Scientist: The target is NGG1p interacting factor NIF3 from an unclassified Micavibrio, possibly just one domain: MQLVECYRIVTFVPNRDLEALVKAVCDSGLLDYGHYGDVLWFSSEGTGQFKPLSGANPAIGSVGQRERVAENRIEFSIVKDEAKLDELLKVVTTAHPYEEPAIHISNTRETRSAVQ

The starting nanobody is: QVQLQESGGGLVQAGGSLRLSCAASGGAFSSYDMAWFRQAPGKAREFAAGITGSRGTTDYEDSVKGRFTISRDNAKNTMYLQMNSLKPEDTAVYYCAAAAVPYKRGHLREEDINYWGKGTQVTVSS

Predicted starting complex, target first:
């Protein structure tokens, strides 16, 4: 059993855009896990929440309200390589329907079968 | 809490013009992507025109392109639809619509919409 250093990527997308985003990320060729390719996980529909901070001046207050939207969580890993991360992030931001999607990046270790 | 109120609908002869308005309250209008949808008698409600909040990017359904112009005035929390060269097939209830999540494009689908107005009737006579 070997441990390999990876980035774990999480983002959120409306269900109607899920398949297009999954396809784009898989087509990058970066989602290998041992002897399997195109490896990712996605949820059933959940709820994202945010409040727009419009109106320019925080001291005056915000005119926005808390918004809730239906979204699916998508997770996958790539090897810990900055060039591949940059490539992957361009793929995600290009394919994602949102102007400013939330994309979370964490350092992880993943198991692999030992070479013998 | 977010309320959208349409106005400016009515009866007009073919070839004529109308300007629809949508007044928004109870939210951060400038952050919303806005759209007009329309529902002709016996038909599904369909996208007609959209405009993003961030950059003002517009999109139009092919049948209205060149005849309809969507615009917004963030200072007045109001969106407009200028409809020129009206045809009988433009007869529909027109709905103001808002999406809370900023999208890259002006084209919105019904499932993207978080807030709907009550609609205003536009009737184009031959």
């Amino acid at each position: 059993m070997q441990l390999v250093e990876c980035y774990r990527i999480v983002t959120f997308v409306p269900n109607r855009d899920l398949e297009a985003l999954v396809k784009a990320v898989c087509d990058s060729g970066l989602l290998d896990y041992g002897h399997y390719g195109d490896v990712l996980w996605f949820s059933s529909e959940g709820t994202g929440q945010f409040k727009p901070l419009s109106g320019a001046n925080p001291a005056i207050g915000s005119v926005g309200q808390r918004e809730r939207v239906a979204e699916n969580r998508i997770e996958f890993s790539i090897v810990k390589d900055e060039a591949k991360l940059d490539e992957l992030l361009k793929v995600v931001t290009t394919a994602h329907p949102y102007e400013e999607p939330a994309i979370h990046i964490s350092n992880t270790r993943e198991t692999r079968s030992a070479v013998q | 809490q977010v309320q959208l109120q349409e106005s400016g609908g009515g009866l007009v002869q073919a070839g004529g013009s109308l300007r629809l308005s949508c007044a928004a309250s109870g939210g951060a209008f400038s952050s919303y992507d806005m759209a007009w949808f329309r529902q002709a008698p016996g038909k599904a409600r369909e996208f007609a025109a959209g405009i993003t909040g961030s950059r003002g990017t517009t999109d139009y359904e092919d049948s209205v392109k060149g005849r309809f112009t969507i615009s917004r005035d963030n200072a007045k929390n109001t969106m407009y639809l200028q409809m020129n060269s009206l045809k009988p097939e433009d007869t529909a209830v027109y709905y103001c619509a808002a999406a809370a999540v900023p999208y890259k494009r002006g084209h919105l689908r019904e499932e993207d919409i978080n807030y709907w107005g009550k609609g205003t009737q536009v009737t184009v006579s031959s």

All structures and binding outcomes here are computed, not measured.

Numbering sequentially along each chain, the first round gives the binder isoleucine in place of Ser30, phenylalanine in place of Asp112 and serine in place of Asn114. Asp112 forms a salt bridge with target Arg16, while the others only graze the target. Is complex formation favoured or disfavoured?

Colleague: Disfavoured, by prediction, so the starting design remains the current lead. No reliable binding arrangement emerges. Losing the salt bridge is a plausible cause, but that mutation isn't isolated.

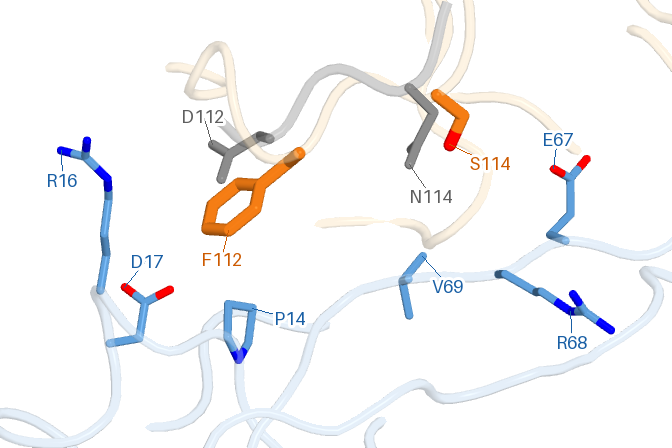
Phenylalanine in place of Asp112 and serine in place of Asn114, near target Arg16, Arg68 and Val69, with old side chains gray, new ones orange and target residues blue. The close-ups each come from a single predicted structure, whose polar contacts are dashed; the text follows the consensus of the predictions, so the two can differ.

Scientist: Binder Arg109 pairs with target Asp17 but lies against the like-charged Arg16. Does glutamate in its place weaken the interaction?

Colleague: No, the predicted interaction is essentially unaffected, and arginine stays. Glutamate still rests on Arg16, so relief from repulsion may offset the lost salt bridge.

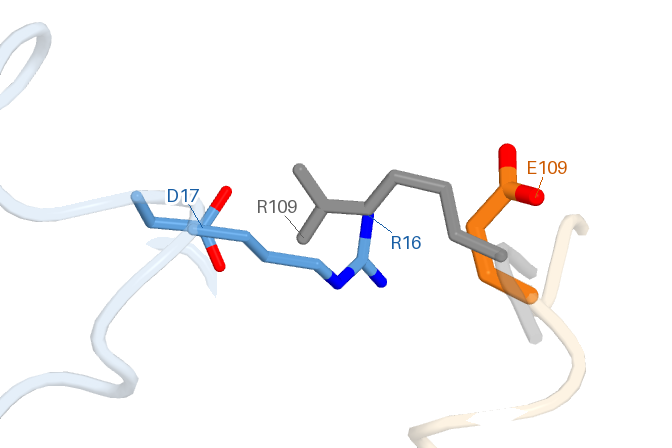
Glutamate in place of Arg109, with target Arg16 and Asp17.

Scientist: Binder Ser31 rests on target Pro52, while Ala28 and Asn114 make only glancing contact. How do aspartate in place of Ala28, arginine in place of Ser31 and histidine in place of Asn114 look for binding?

Colleague: Very poor; predicted binding deteriorates sharply, and all are dropped. Arginine might crowd Pro52, but without a dependable structure the cause is unclear.

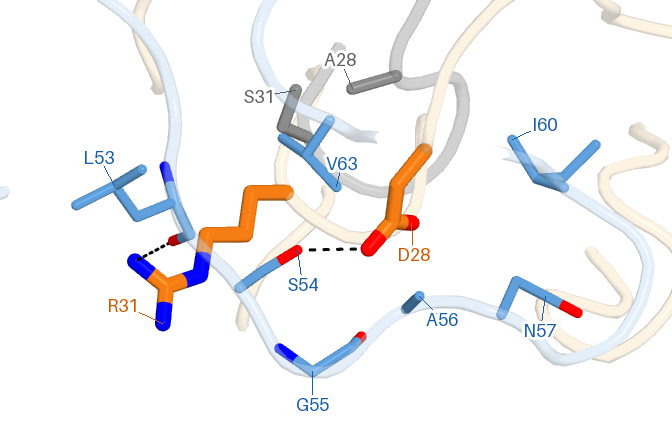
Aspartate in place of Ala28 and arginine in place of Ser31, near target Ser54, Gly55 and Val63.

Scientist: The binder's Ser54, in CDR2, hardly reaches target Glu99. In which direction does isoleucine in its place push binding?

Colleague: Upward in the prediction, making this the current lead. Isoleucine settles against Glu99, as does binder Arg55, probably covering the nonpolar stretch of that glutamate.

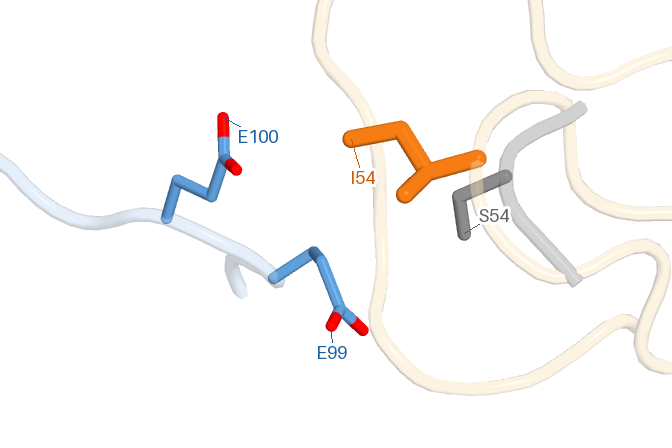
Isoleucine in place of binder Ser54, with target Glu99 and Glu100.

Scientist: Arg55 also makes a salt bridge to target Glu99. Is complex formation favoured or disfavoured by tyrosine in its place?

Colleague: Disfavoured in the model, so arginine stays. Tyrosine finds no lasting contact, and binder Ile54 loses its packing too. The positive charge likely holds this loop against Glu99.

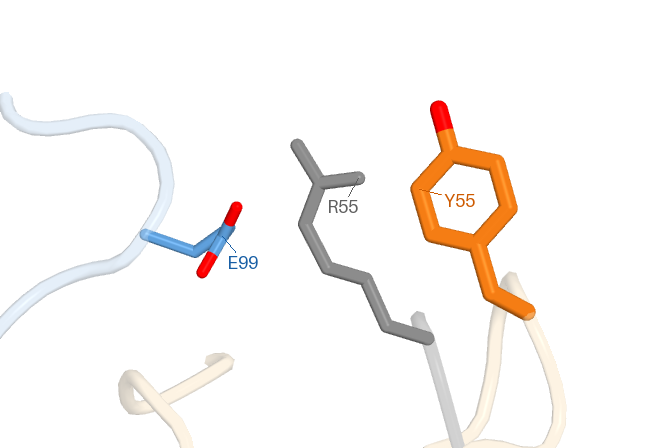
Tyrosine in place of Arg55, with target Glu99.

Scientist: Val101, in the binder's CDR3, nestles against target Phe50 and Tyr98. Does serine in its place weaken the interaction?

Colleague: Yes, it is predicted to weaken it greatly, and valine is retained. The binder can no longer be placed convincingly. A small polar side chain presumably leaves those aromatic rings poorly covered.

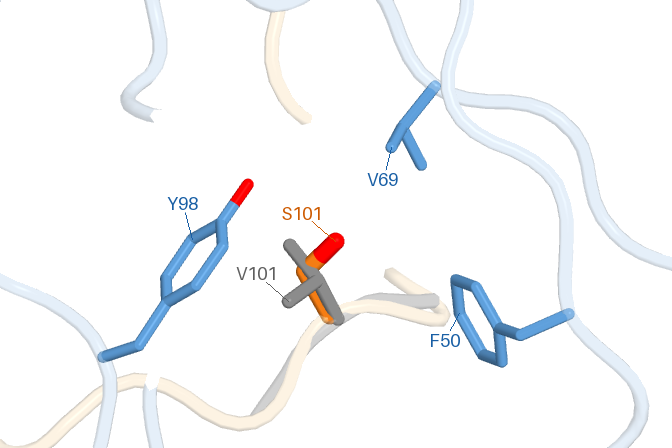
Serine in place of Val101, with target Phe50, Val69 and Tyr98.

Scientist: Nearby, binder Tyr103 lies on target Pro97 and Tyr98 and hydrogen-bonds to Arg16. How does valine in its place look, together with threonine in place of both Ser30 and Val101?

Colleague: Very poor; modelled binding falls steeply, and the current lead stands. The complex is too uncertain to read. Threonine's polarity and valine's short reach could each spoil the hydrophobic contacts.

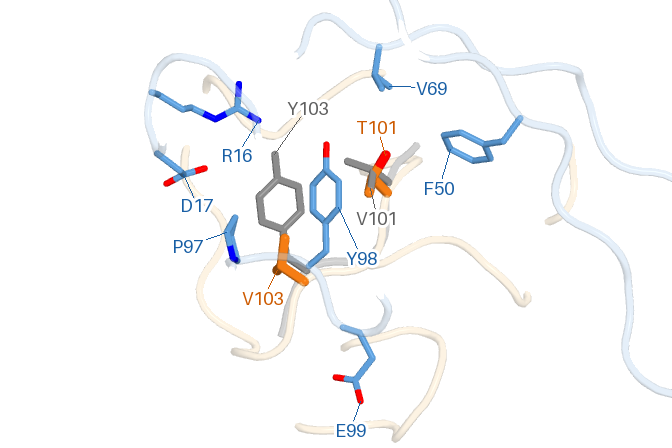
Valine in place of Tyr103 and threonine in place of Val101, with target Phe50, Pro97 and Tyr98.

Scientist: Binder Tyr32 leans on target Glu67 and hydrogen-bonds to it. In which direction does methionine in its place push binding?

Colleague: Nowhere; predicted binding stays about level, and tyrosine remains. Methionine only brushes Glu67, suggesting that this hydrogen bond adds little.

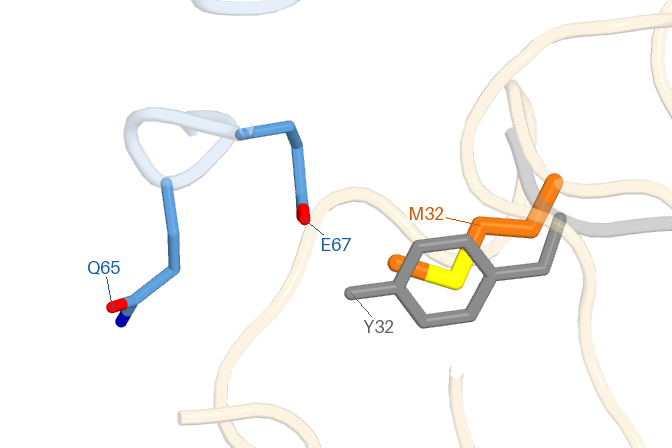
Methionine in place of Tyr32, with target Gln65 and Glu67.

Scientist: In the current lead, Ala28 sits against target Pro52. Is complex formation favoured or disfavoured by threonine in its place?

Colleague: Neither, by prediction, so it isn't adopted. Threonine keeps that contact and hydrogen-bonds to the backbone of target Gln65, perhaps merely replacing a bond to water.

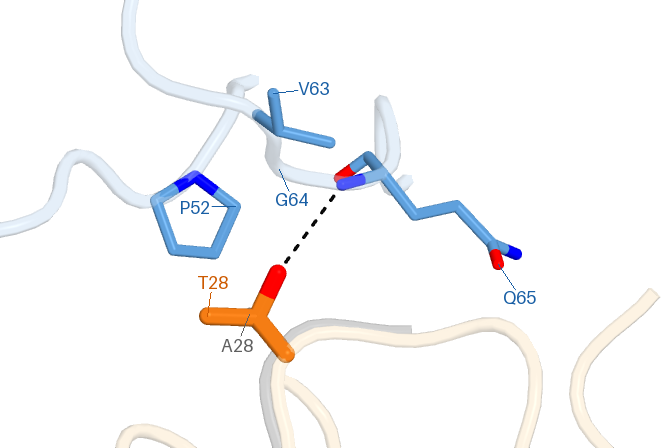
Threonine in place of Ala28, with target Pro52 and Gln65.

Scientist: This round combines aspartate in place of Ala28, isoleucine in place of Val101, methionine in place of Tyr103 and tyrosine in place of Arg109. The old residues touch target Pro52, the Phe50, Pro97 and Tyr98 patch, and Arg16 and Asp17. Does the set weaken the interaction?

Colleague: No, the predicted interaction tightens, and this becomes the current lead. Ile101 adds packing with target Val69, Met103 keeps Pro97 and Tyr98 but lacks the Arg16 hydrogen bond, and Asp28 only skims the surface. Tyr109 lies on Arg16 without charge repulsion. Binder Glu111 gains a salt bridge to Arg16, and binder Asn114 bonds to the backbone of target Arg68. Fuller packing and better charge matching may both contribute, though no single mutation can be credited.

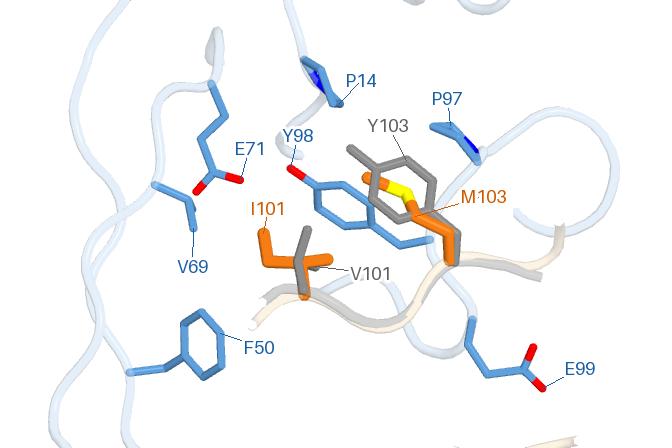
Methionine in place of Tyr103 and isoleucine in place of Val101, with target Phe50, Val69, Pro97 and Tyr98.

Scientist: Binder Ile54 rests on target Glu99. How does tyrosine in its place look for binding?

Colleague: Poor; computed binding deteriorates, so isoleucine stays. Tyrosine still meets Glu99, but binder Tyr32 and Ala100 lose their packing with target Pro52 and Phe50, while binder Ser31 picks up Pro52. The bulky ring may shift the binder's seating.

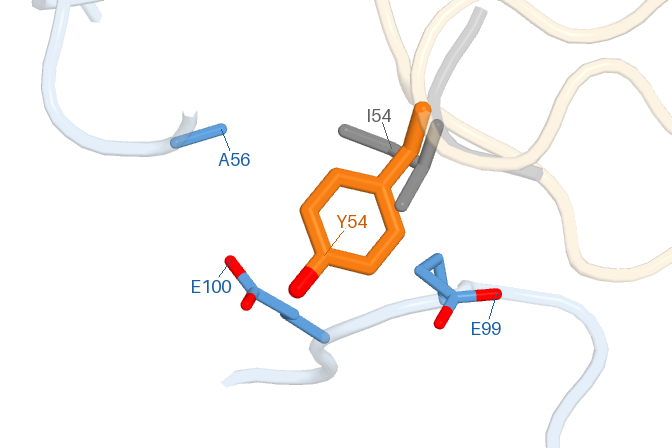
Tyrosine in place of Ile54, with target Ala56, Glu99 and Glu100.

Scientist: Binder Lys104 hydrogen-bonds to the backbone of target Thr93, Thr94 and His96. In which direction does tryptophan in its place push binding?

Colleague: Far downward in the prediction, so lysine stays. Tryptophan retains the backbone bond to target Pro97 and packs along Pro97 to Glu99, but trades those other bonds for one to Tyr98. Lysine's charged tip probably caps the carbonyls at a helix end, which a ring cannot mimic.

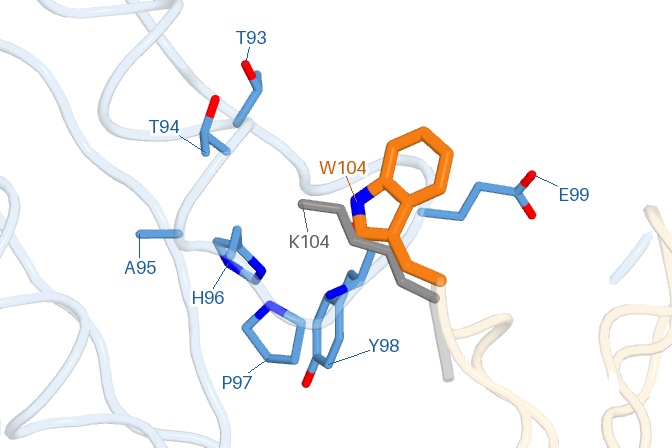
Tryptophan in place of Lys104, with target Thr93 through Glu99.

Scientist: Binder Ser30 just grazes the target's Ser54. Is complex formation favoured or disfavoured by tyrosine in place of Ser30?

Colleague: Neither; modelled formation is about the same, and serine remains. Tyrosine reaches target Gly55 while binder Ile54 loses its Glu99 packing, possibly an even trade.

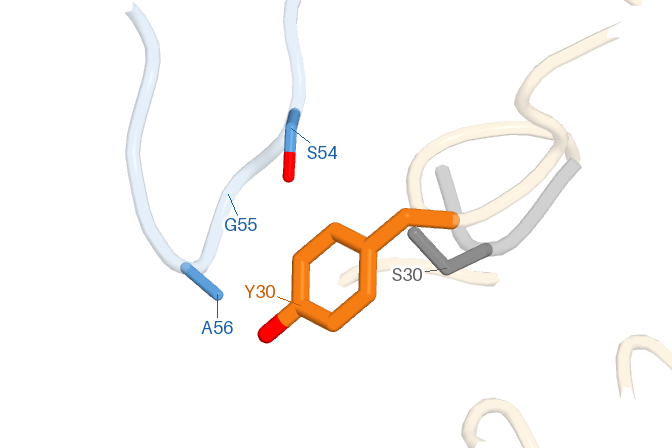
Tyrosine in place of Ser30, with target Ser54, Gly55 and Ala56.

Scientist: Next come serine in place of Gly53, leucine in place of Ala99 and serine in place of Arg105, all binder positions without consistent target contact. Do they weaken the interaction?

Colleague: No, it is predicted to tighten, and they join the current lead. The new residues make no lasting target contact either, so direct contacts don't explain the gain. The loops may settle differently: among other shifts, binder Ile54 now reaches target Glu100, and binder Lys104 meets Glu99.

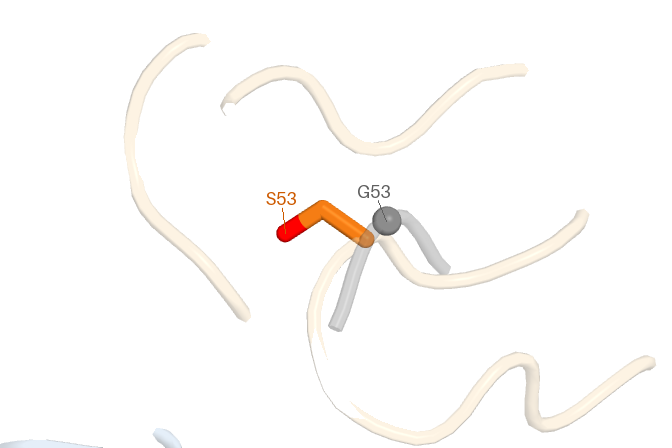
Serine in place of Gly53, with no target residue near enough to show.

Scientist: Binder Asp28 skims target Ser54, Val63 and Gly64. How does leucine in its place look for binding?

Colleague: Unremarkable, with predicted binding essentially unchanged, so aspartate stays. Leucine's contacts are also fleeting, which suggests a tolerant edge position.

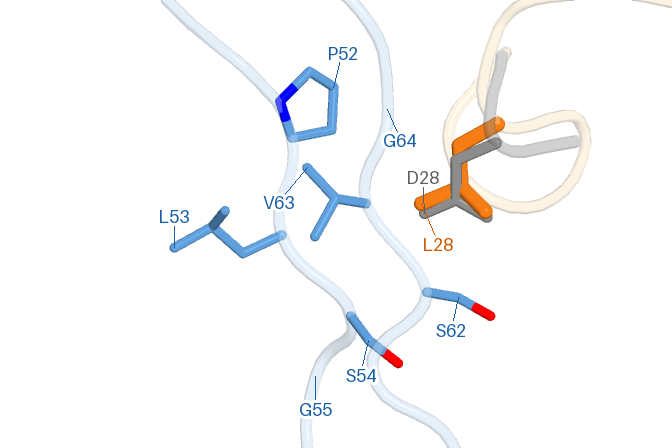
Leucine in place of Asp28, with target Pro52, Ser54, Val63 and Gly64.

Scientist: Binder Ser30 now has no regular partner, Met103 covers target Pro97 and Tyr98, and Tyr115 hydrogen-bonds to target Gln65 and Glu67. In which direction do arginine in place of Ser30 and alanine in place of both Met103 and Tyr115 push binding?

Colleague: Steeply downward, by prediction, so none is kept. Arg30 bonds to target Ser54, but Ala103 scarcely reaches its patch and Ala115 loses contact. Trimming those large side chains is the likely cost, though their shares can't be separated.

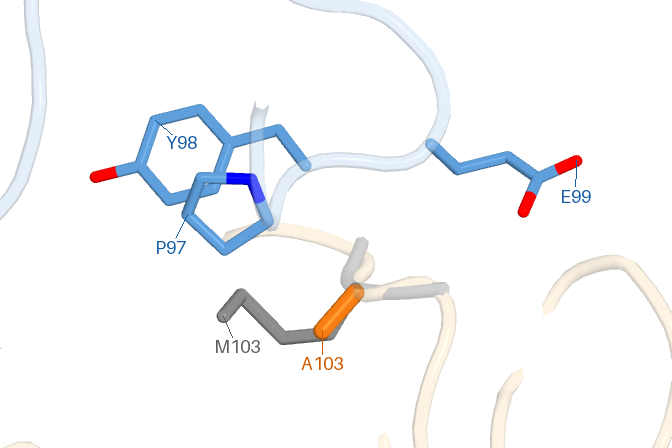
Alanine in place of Met103, with target Pro97, Tyr98 and Glu99.

Scientist: Which design comes out best overall?

Colleague: The current lead, with Asp28, Ser53, Ile54, Leu99, Ile101, Met103, Ser105 and Tyr109. It has a confidently modelled interface and is predicted to bind far better than the starting design: QVQLQESGGGLVQAGGSLRLSCAASGGDFSSYDMAWFRQAPGKAREFAAGITSIRGTTDYEDSVKGRFTISRDNAKNTMYLQMNSLKPEDTAVYYCAALAIPMKSGHLYEEDINYWGKGTQVTVSS

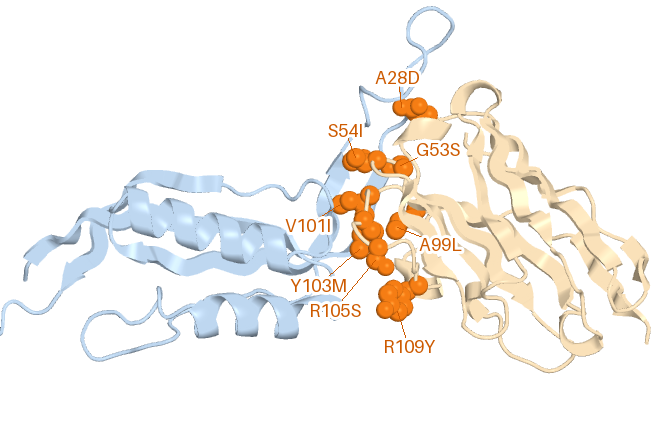
The final complex, with the target pale blue, the binder pale orange and the mutated side chains as orange spheres.

Scientist: So what does this target want from a binder?

Colleague: The predictions favour an interface centred on CDR3. Binder position 101 wants a branched hydrophobic residue against target Phe50, Val69 and Tyr98, and 103 a large, mostly nonpolar one over Pro97 and Tyr98. Keep Lys104 for the target's backbone, and preserve the backbone bond from Pro102 to target Glu99.

Around that core, they favour binder Ile54 and Arg55 at target Glu99, acidic residues at 111 and 112 for target Arg16, and probably Tyr115 for target Gln65 and Glu67. Binder positions 28, 30 and 32 tolerate the single mutations tried. Avoid a small polar residue at 101, tryptophan at 104, tyrosine at 54 or 55 and, judging only from combined mutations, short side chains at 103 and 115.